# Helix Against Helix: Reading a Minibinder Interface on a Bacterial Regulator

## The target and the starting design

The target is a transcriptional regulator from Xanthomonas, possibly one domain of it. The binder is a small helical protein of 77 residues.

Target sequence: MSLGARLKAERKRLRLTQIEMAEACGISRWAQLYFEKDINVPGGAYLLAAYAAGVDVMYVLLGQPSKIEPAALRLLTAFDRAPASTRESVLSLLGVAQQDGSR

Starting binder sequence: MSEAKREGETEEERRRRLEEEVLSLMVDVVQANPSREDAIQAFLKKLKKLQKKFGMSRKEARGYALMFLSEYPSIAQ

In silico complex, binder last:
Amino acid sequence: MSLGARLKAERKRLRLTQIEMAEACGISRWAQLYFEKDINVPGGAYLLAAYAAGVDVMYVLLGQPSKIEPAALRLLTAFDRAPASTRESVLSLLGVAQQDGSR
Amino acid sequence: MSEAKREGETEEERRRRLEEEVLSLMVDVVQANPSREDAIQAFLKKLKKLQKKFGMSRKEARGYALMFLSEYPSIAQ
């Protein structure tokens, strides 16, 4: 799905018309349609307003829902509880760039 | 049957679907037709097809035609 298609899907999930969505975001109905049709790319001011209206902006921009999958959550929980040496080994094994370890 | 009432759709829901389709059509014809006159002709032709699909009243169709004419500068921006 395109960015505009995901934006439209989010608007429909929120049960808003094009006009209602545009009003909530402080833009014209035509500008809203141009975003939904992938003719124009929405800017930051629009995205902040869309977020305030309940749009999952991460999903719109990246195609990935904001919620963490259960398997990923279990991994993060296990990592968080692991000793520092284990956490360092996992990051090294996965090739993840590390910040300073003095958190 | 394909009428909104038979699908459990309220008249308000049917009107909302119609409005969404008409506004979408306005953008489509402007994008496809750089000339104002060509866009008007394309819109009126396609609006007639949409009128049959949704059972749009003559008053509704006239209203959308007038809206397109008045809004054309804003749509074409």

Everything here, the structures as well as the verdicts on binding, comes from a structure prediction model; nothing has been measured in an assay.

The starting design lays two of its helices on the target. Helix 1 does most of the work. Near its beginning, binder R16 and E20 form salt bridges with target E20 and with target R11 and K12. In the middle, binder L23, M26 and V27 pack against target W30, and V27 also reaches L33, Y34 and K37. Binder S24 and D28 engage target K37, and Q31 touches Y34 and I39. Helix 3 closes the other side of W30 with binder E71, which hydrogen-bonds to it, and I75, which packs on it.

Each candidate below changes the best design so far, at three positions at once.

## The charged stretch of helix 1

Problem: Thinking about E20->D, Q31->T and M67->L for the binder. Worth it?

Solution: Probably, yes. A large gain in binding is predicted, and all three mutations are carried forward. Binder D20 keeps the salt bridge with target R11, gives up the one with K12, and gains hydrogen bonds with Q18 through both its side chain and its backbone. T31 still packs on Y34 and I39 but loses the hydrogen bond to Y34. Residue 67 has little contact either way. The shorter acid may suit the space beside Q18, though the three mutations are not separated.

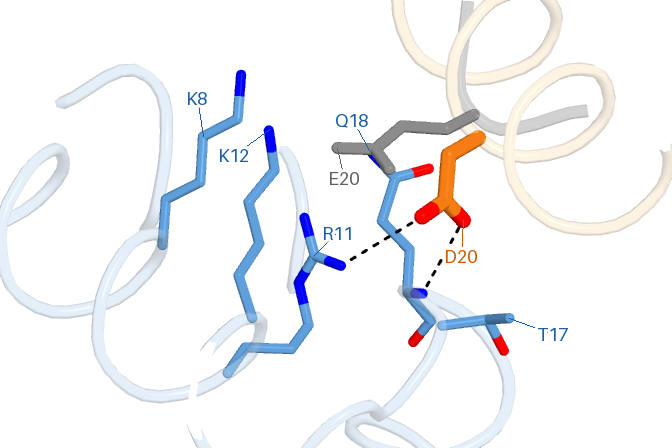
Close-up of E20->D, with the old side chain in gray, the new one in orange and target residues K8, R11, K12, T17 and Q18 in blue. In every panel, a dashed line is a polar contact in that particular model; the description keeps to bonds found in a majority of the models.

Problem: How would you characterise the impact of E13->D, R16->F and S24->D on the bound state?

Solution: The bound state is destabilised, strongly so in the prediction, and the best design so far is kept. R16 had a salt bridge with target E20 and a hydrogen bond to the backbone of R15. F16 packs on R15, L16 and T17 instead, but an uncharged ring cannot replace a salt bridge, which may be part of the loss. D24 actually gains salt bridges with K8 and K37, so added charge pairs do not guarantee a better design. Position 13 touches nothing steadily before or after.

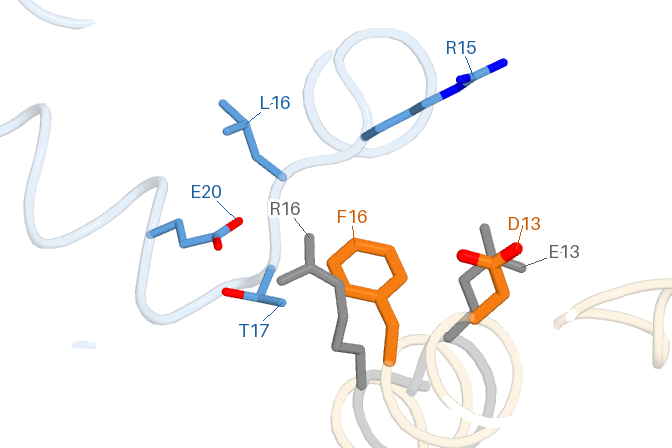
Close-up of R16->F and E13->D, with target residues R15, L16, T17 and E20.

Problem: For my report I need a short answer, if you would be so kind: what is the expected effect of D20->E, L23->M and E71->D on binding?

Solution: Expected to diminish binding, by a wide margin; the mutations are dropped. The model no longer places this binder with confidence, so its new contacts cannot be read. What is at stake is clear: D20's links to R11 and Q18, L23's packing on I19 and W30, and E71's hydrogen bond to W30. All three replacements are chemically mild, and glutamate at position 20 was accommodated in the starting design. The contacts do not say which change matters most.

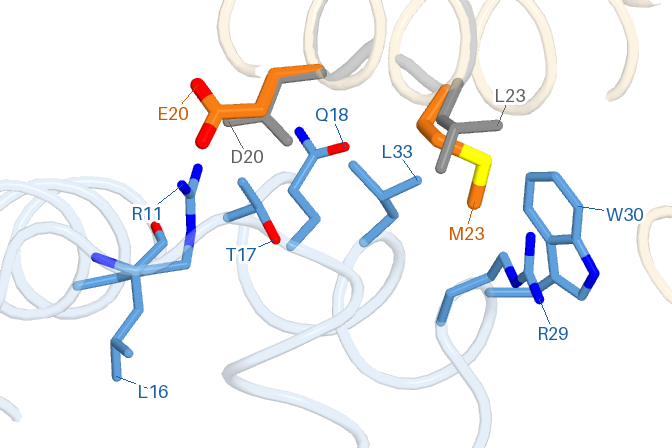
Close-up of L23->M and D20->E, laid onto the earlier design's pose, with target residues R11, L16, T17, Q18, R29, W30 and L33.

Problem: Could you be kind and say whether, after E13->R, R16->A and V30->K, the binder attaches to the target better than before?

Solution: No, it attaches much less well, according to the prediction, and the best design so far stands. This candidate moves the arginine rather than removing it. R13 takes up the salt bridge with target E20 and the hydrogen bond to the backbone of R15, while A16 keeps only the packing on T17. Yet binder E19 loses its contact with I19, and T31 loses Y34 and I39. One inference is that recovering the charge pair from position 13 does not make up for what goes missing elsewhere.

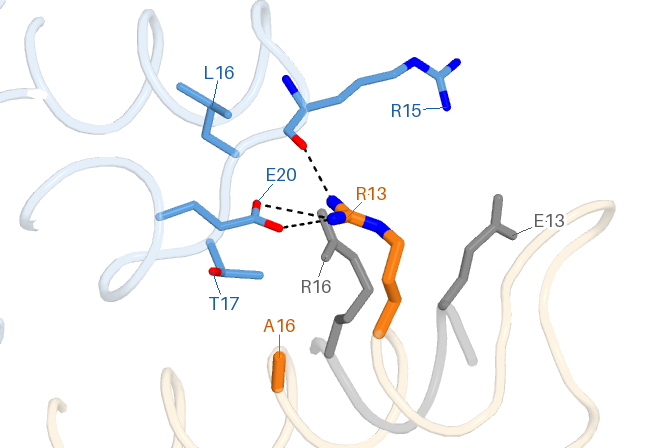
Close-up of R16->A and E13->R, with target residues R15, L16, T17 and E20.

Problem: Answer with up, down, or flat: how does the variant with E13->D, R16->H and E71->M affect binding?

Solution: Down, and steeply, in the prediction; nothing is carried forward. No trustworthy placement emerges, so only the old contacts can guide us. R16 held target E20 by charge, and E71 held W30 by a hydrogen bond. Histidine is shorter than arginine and often neutral, and methionine is uncharged and a poor hydrogen-bonding partner. Both swaps plausibly weaken an anchor, but they arrive together and cannot be told apart.

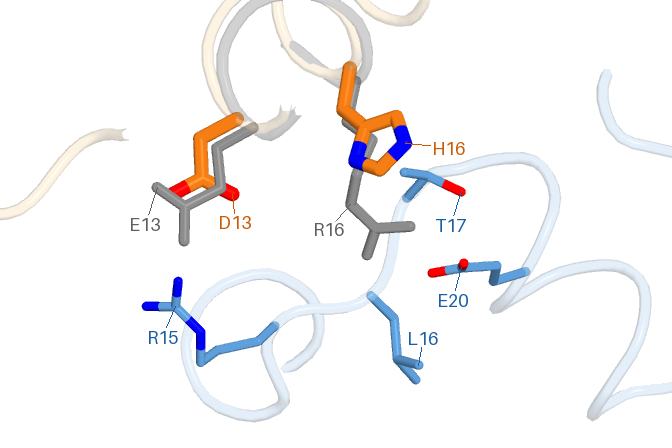
Close-up of R16->H and E13->D, laid onto the earlier design's pose, with target residues R15, L16, T17 and E20.

## From the I19 edge to the W30 face

Problem: Thinking about E19->L, S24->D and T31->R for the binder. Worth it?

Solution: Probably not; binding is predicted to fall, clearly though less drastically than in the candidates just before. The best design so far is unchanged. On paper the contacts look good. L19 still packs on target I19, R31 still packs on Y34 and I39, and D24 replaces a hydrogen bond to K37 with salt bridges to K8 and K37 plus a hydrogen bond to Q18. The contacts do not explain the fall, a reminder that a longer contact list is not the same as a better binder.

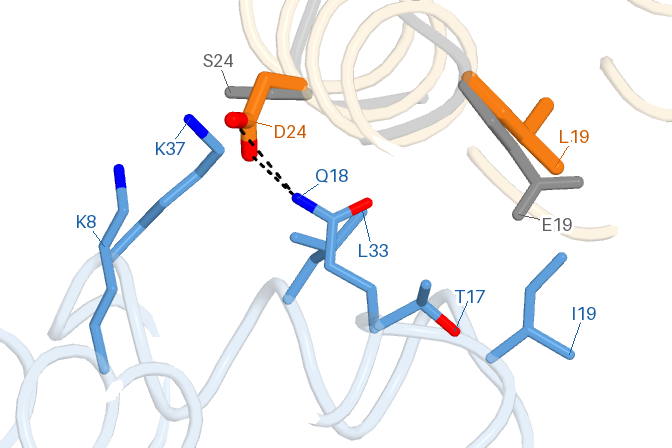
Close-up of S24->D and E19->L, with target residues K8, T17, Q18, I19, L33 and K37.

Problem: How would you characterise the impact of E19->K, S74->I and I75->M on the bound state?

Solution: The bound state is destabilised, and the predicted loss is large; the mutations go no further. The model gives no reliable position for the binder. Before, E19 packed on target I19, I75 packed on W30 and hydrogen-bonded to Y34 through its backbone, and S74 only grazed W30. Lysine reverses the charge at position 19, close to a stretch where the target already shows R11 and R15, so repulsion is a reasonable suspicion. The two helix 3 changes may contribute as well.

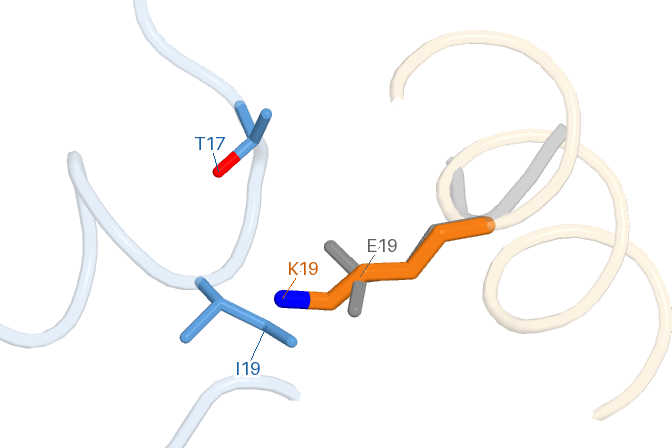
Close-up of E19->K, laid onto the earlier design's pose, with target residues T17 and I19.

Problem: For my report I need a short answer, please: what is the expected effect of V30->W, E71->M and S74->I on binding?

Solution: Expected to diminish binding, and severely; the best design so far remains in place. Here too the binder's pose is uncertain. Two of the changes sit on helix 3 beside target W30, where E71 supplies a hydrogen bond and packing and S74 makes only light contact. Methionine can pack on an aromatic ring but gives up the acid's polar link. Tryptophan at position 30, which had only slight contact with Y34, also adds a great deal of bulk. Any of these could be at fault.

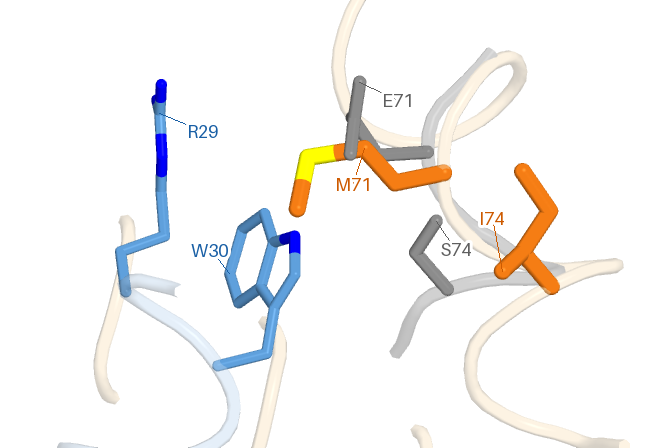
Close-up of E71->M and S74->I, laid onto the earlier design's pose, with target residues R29 and W30.

Problem: Could you kindly say whether, after E13->P, E71->H and A76->S, the binder attaches to the target better than before?

Solution: No, it is predicted to attach far less well, and the earlier residues are retained. The model cannot settle where the binder sits. E71 loses its acid, and with it perhaps the hydrogen bond to W30. But E13->P deserves equal suspicion: position 13 has no steady target contact, yet it lies in helix 1, and proline tends to disrupt helices. A mutation can do harm through the binder's own fold without touching the target.

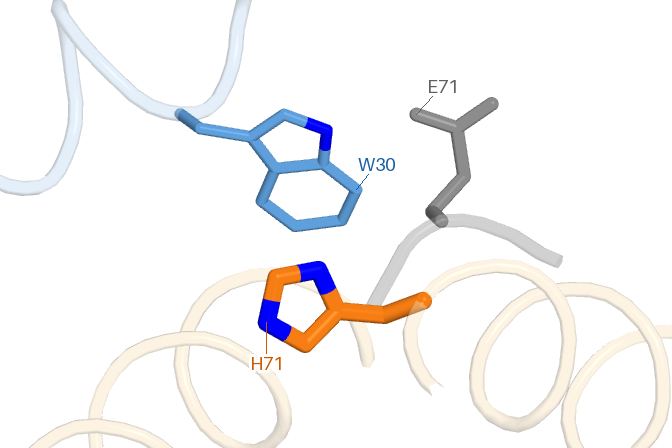
Close-up of E71->H, laid onto the earlier design's pose, with target residue W30.

## The packed centre and its polar rim

Problem: Answer with up, down, or flat: how does the variant with D20->R, L23->F and V27->E affect binding?

Solution: Down, by a large amount as modelled, so the best design so far holds its place. All three positions lie in the heart of helix 1's contact surface, and the binder no longer has a confident pose. D20 paired with target R11; an arginine there sets like charge against like. V27 packed among W30, L33, Y34 and K37, where glutamate brings a charge into a largely greasy contact. These are likely faults, but the candidate does not rank them, nor does it clear the bulkier F23.

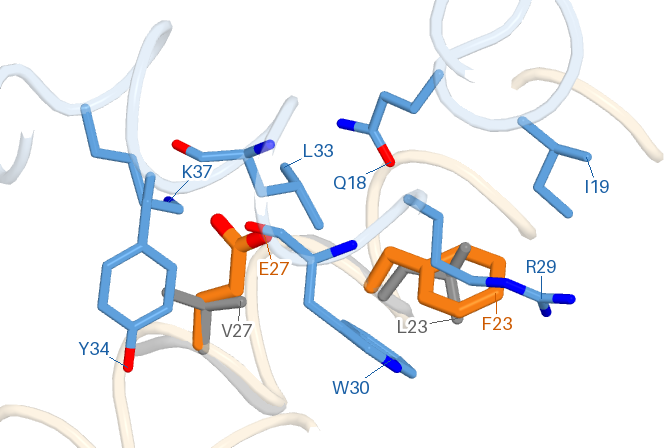
Close-up of L23->F and V27->E, laid onto the earlier design's pose, with target residues Q18, I19, R29, W30, L33, Y34 and K37.

Problem: Thinking about S24->T, E71->D and A76->Y for the binder. Worth it?

Solution: Probably not; a large fall in binding is predicted, and none of the three is kept. This time the pose can be read. T24 trades the hydrogen bond with target K37 for one with Q18. D71 keeps both its hydrogen bond and its packing on W30, and adds a backbone hydrogen bond. Y76 finds no steady partner. Around them, I75 shifts its packing from W30 to Y34, P73 moves onto W30, and D20 loses its backbone hydrogen bond to Q18. That rearrangement may matter, but the contacts do not fully account for so large a drop.

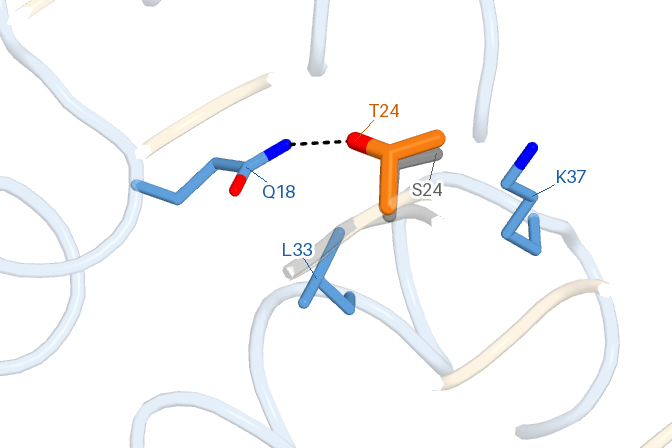
Close-up of S24->T, with target residues Q18, L33 and K37.

Problem: How would you characterise the impact of D20->K, S24->M and I75->W on the bound state?

Solution: The bound state is destabilised, heavily so by the model's reckoning, and the candidate is set aside. Its placement on the target is unclear. Lysine at position 20 faces R11 with the same charge, a likely source of repulsion. Methionine at 24 cannot offer the side-chain hydrogen bond that serine gives K37. Tryptophan at 75 is much larger than the isoleucine that packed on W30. Each is a plausible cost, and none is isolated.

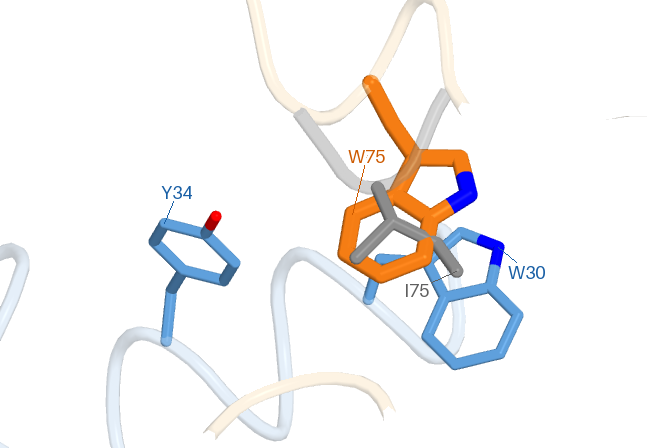
Close-up of I75->W, laid onto the earlier design's pose, with target residues W30 and Y34.

Problem: For my report, briefly, if you would be so kind: what is the expected effect of E19->Y, V27->L and S74->F on binding?

Solution: Expected to diminish binding, again by a wide margin; the best design so far does not change. The binder's position cannot be assigned with confidence. All three new side chains are larger than the old ones. V27 touches four target residues at once, so even one extra carbon may be hard to fit there, although leucine is just as greasy as valine. The aromatic rings at 19 and 74 could equally be the trouble.

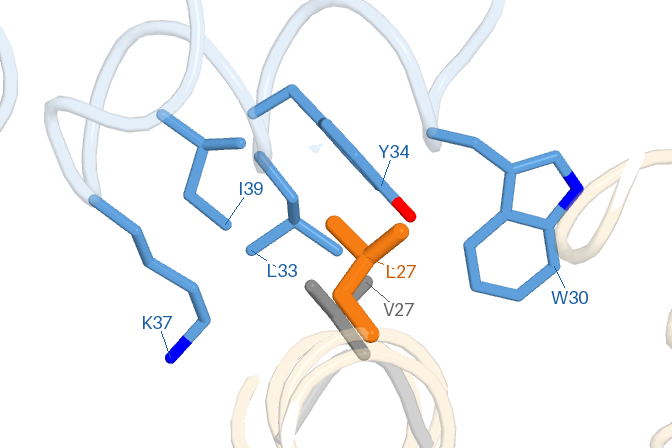
Close-up of V27->L, laid onto the earlier design's pose, with target residues W30, L33, Y34, K37 and I39.

Problem: Could you be kind and say whether, after D20->T, V27->E and E71->Y, the binder attaches to the target better than before?

Solution: No, it attaches much less well in the prediction, and the parent design is retained. Once more there is no dependable pose. Threonine is uncharged, so it cannot keep D20's salt bridge with target R11. Glutamate places a charge where V27 packed on W30, L33 and Y34, and tyrosine removes the acid that met W30. The likeliest reading is that polar and greasy partners are both mismatched, in shares that remain unknown.

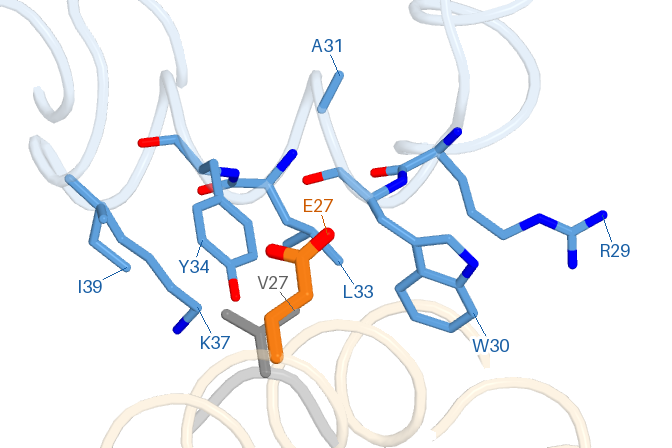
Close-up of V27->E, laid onto the earlier design's pose, with target residues R29, W30, A31, L33, Y34, K37 and I39.

Problem: Answer with up, down, or flat: how does the variant with E19->L, S24->D and I75->L affect binding?

Solution: Down, and far down, as predicted; the mutations are not adopted. Yet the visible contacts are largely intact. L19 packs on I19, D24 has salt bridges with K8 and K37 and a hydrogen bond to Q18, and L75 packs on W30 and Y34 while keeping its backbone hydrogen bond to Y34. Only T31's touch on Y34 is lost. The same pair at 19 and 24 came earlier with T31->R and a smaller loss, which hints that I75->L is the costlier companion. The contacts do not show why.

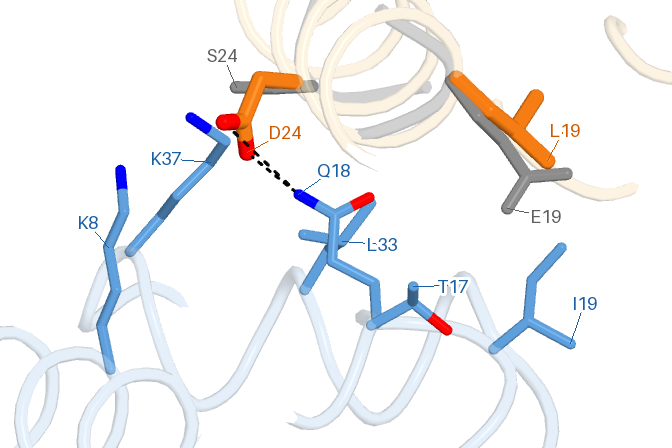
Close-up of S24->D and E19->L, with target residues K8, T17, Q18, I19, L33 and K37.

Problem: Thinking about E19->D, V30->I and E71->M for the binder. Worth it?

Solution: Probably not; binding is predicted to fall sharply, and the best design so far carries on unaltered. The model is unsure where this binder rests. D19 keeps the charge but is shorter, so it may reach target I19 less well. I30 is a small enlargement at a position with only faint contact with Y34. M71 gives up the acid beside W30, as in two earlier candidates that also fell sharply. That repetition is suggestive, but methionine never appears there alone.

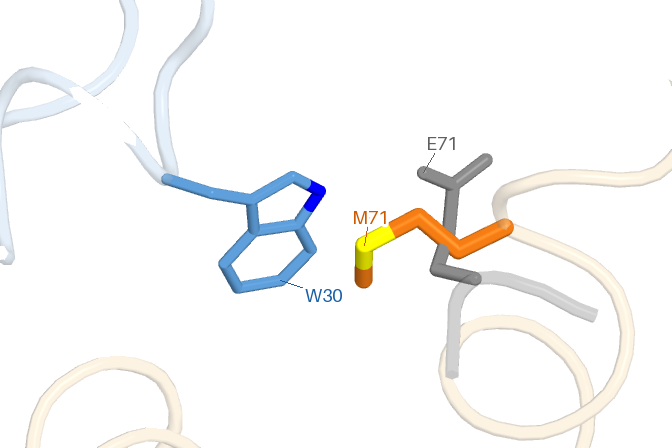
Close-up of E71->M, laid onto the earlier design's pose, with target residue W30.

Problem: How would you characterise the impact of S24->Q, V27->L and Q77->F on the bound state?

Solution: The bound state is destabilised, with a large predicted loss, and the three mutations are discarded. No firm pose is available. Glutamine can still hydrogen-bond, but it is considerably longer than the serine that met target K37. Leucine again enlarges the side chain at 27, and F77 adds an aromatic ring at the binder's tail, which only skimmed Y34. Crowding is a fair guess, not a demonstrated cause.

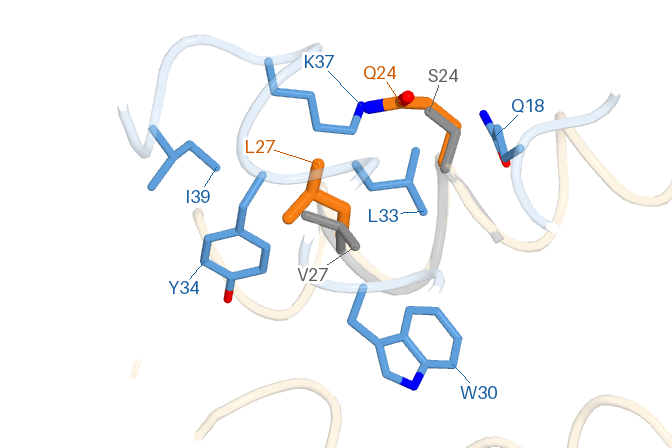
Close-up of V27->L and S24->Q, laid onto the earlier design's pose, with target residues Q18, W30, L33, Y34, K37 and I39.

## Positions facing away from the target

Problem: For my report I need a short answer, if you would be so kind: what is the expected effect of V22->S, S35->T and S70->E on binding?

Solution: Expected to enhance binding, by a clear margin though not a dramatic one, so all three mutations join the best design so far. None of these positions has steady target contact, before or after. The only listed change at the interface is a loss: T31 no longer packs on Y34 or I39. The contacts therefore do not explain the gain. An effect on the binder itself is possible, since two of the changes make it more polar, but this remains a guess.

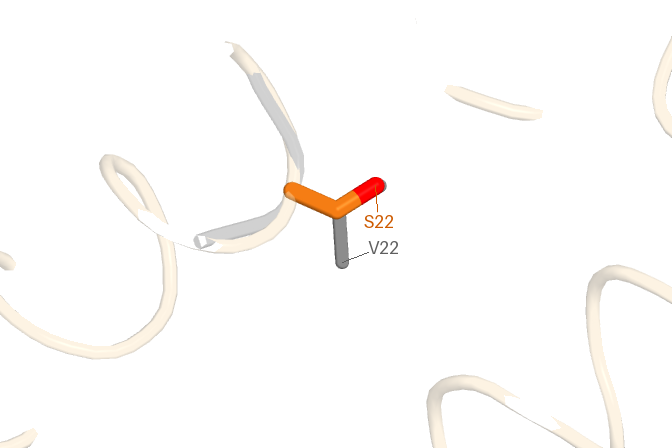
Close-up of V22->S, where no target residue is close enough to be drawn.

## The finished interface

The last candidate is the best overall. It combines E20->D, Q31->T and M67->L with V22->S, S35->T and S70->E, and it is predicted to bind far better than the starting design, with a confident interface.

Final binder sequence: MSEAKREGETEEERRRRLEDESLSLMVDVVTANPTREDAIQAFLKKLKKLQKKFGMSRKEARGYALLFLEEYPSIAQ

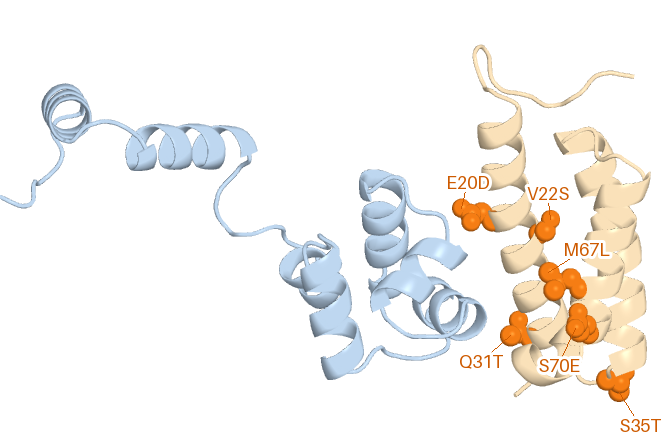
The whole final complex, with the target in pale blue, the binder in pale orange and the side chains that differ from the start shown as orange spheres.

## What this target wants from a binder

The predictions favor a binder that meets target W30 from two helices. On helix 1, leucine at 23 and valine at 27 supply compact greasy packing, with M26 beside them. Every candidate that altered 23 or 27 fell sharply, whether the newcomer was larger, more flexible or charged, though always in company. On helix 3, keep isoleucine at 75 and an acid at 71. Aspartate at 71 could preserve the W30 contacts, yet its candidates still fell, so glutamate is the safer choice.

Around that centre, charge should complement the target. An acid at 20 suits R11, with aspartate favored over glutamate only as part of a group of mutations. Positive or uncharged replacements there all came with large losses. Arginine at 16 suits target E20, and D28, never varied, pairs with K37. Serine at 24 is the favored small polar partner for K37; aspartate gains salt bridges there, but no candidate carrying it improved. Glutamate at 19 also looks worth keeping.

Avoid positive charge facing R11, charge within the packing around W30, and extra bulk at the tight central positions. Avoid, too, judging a design by its contact count: some losing candidates kept or gained contacts, while the final gain came from positions that touch nothing on the target. Because mutations always came in threes, these are leanings for each position, not proofs.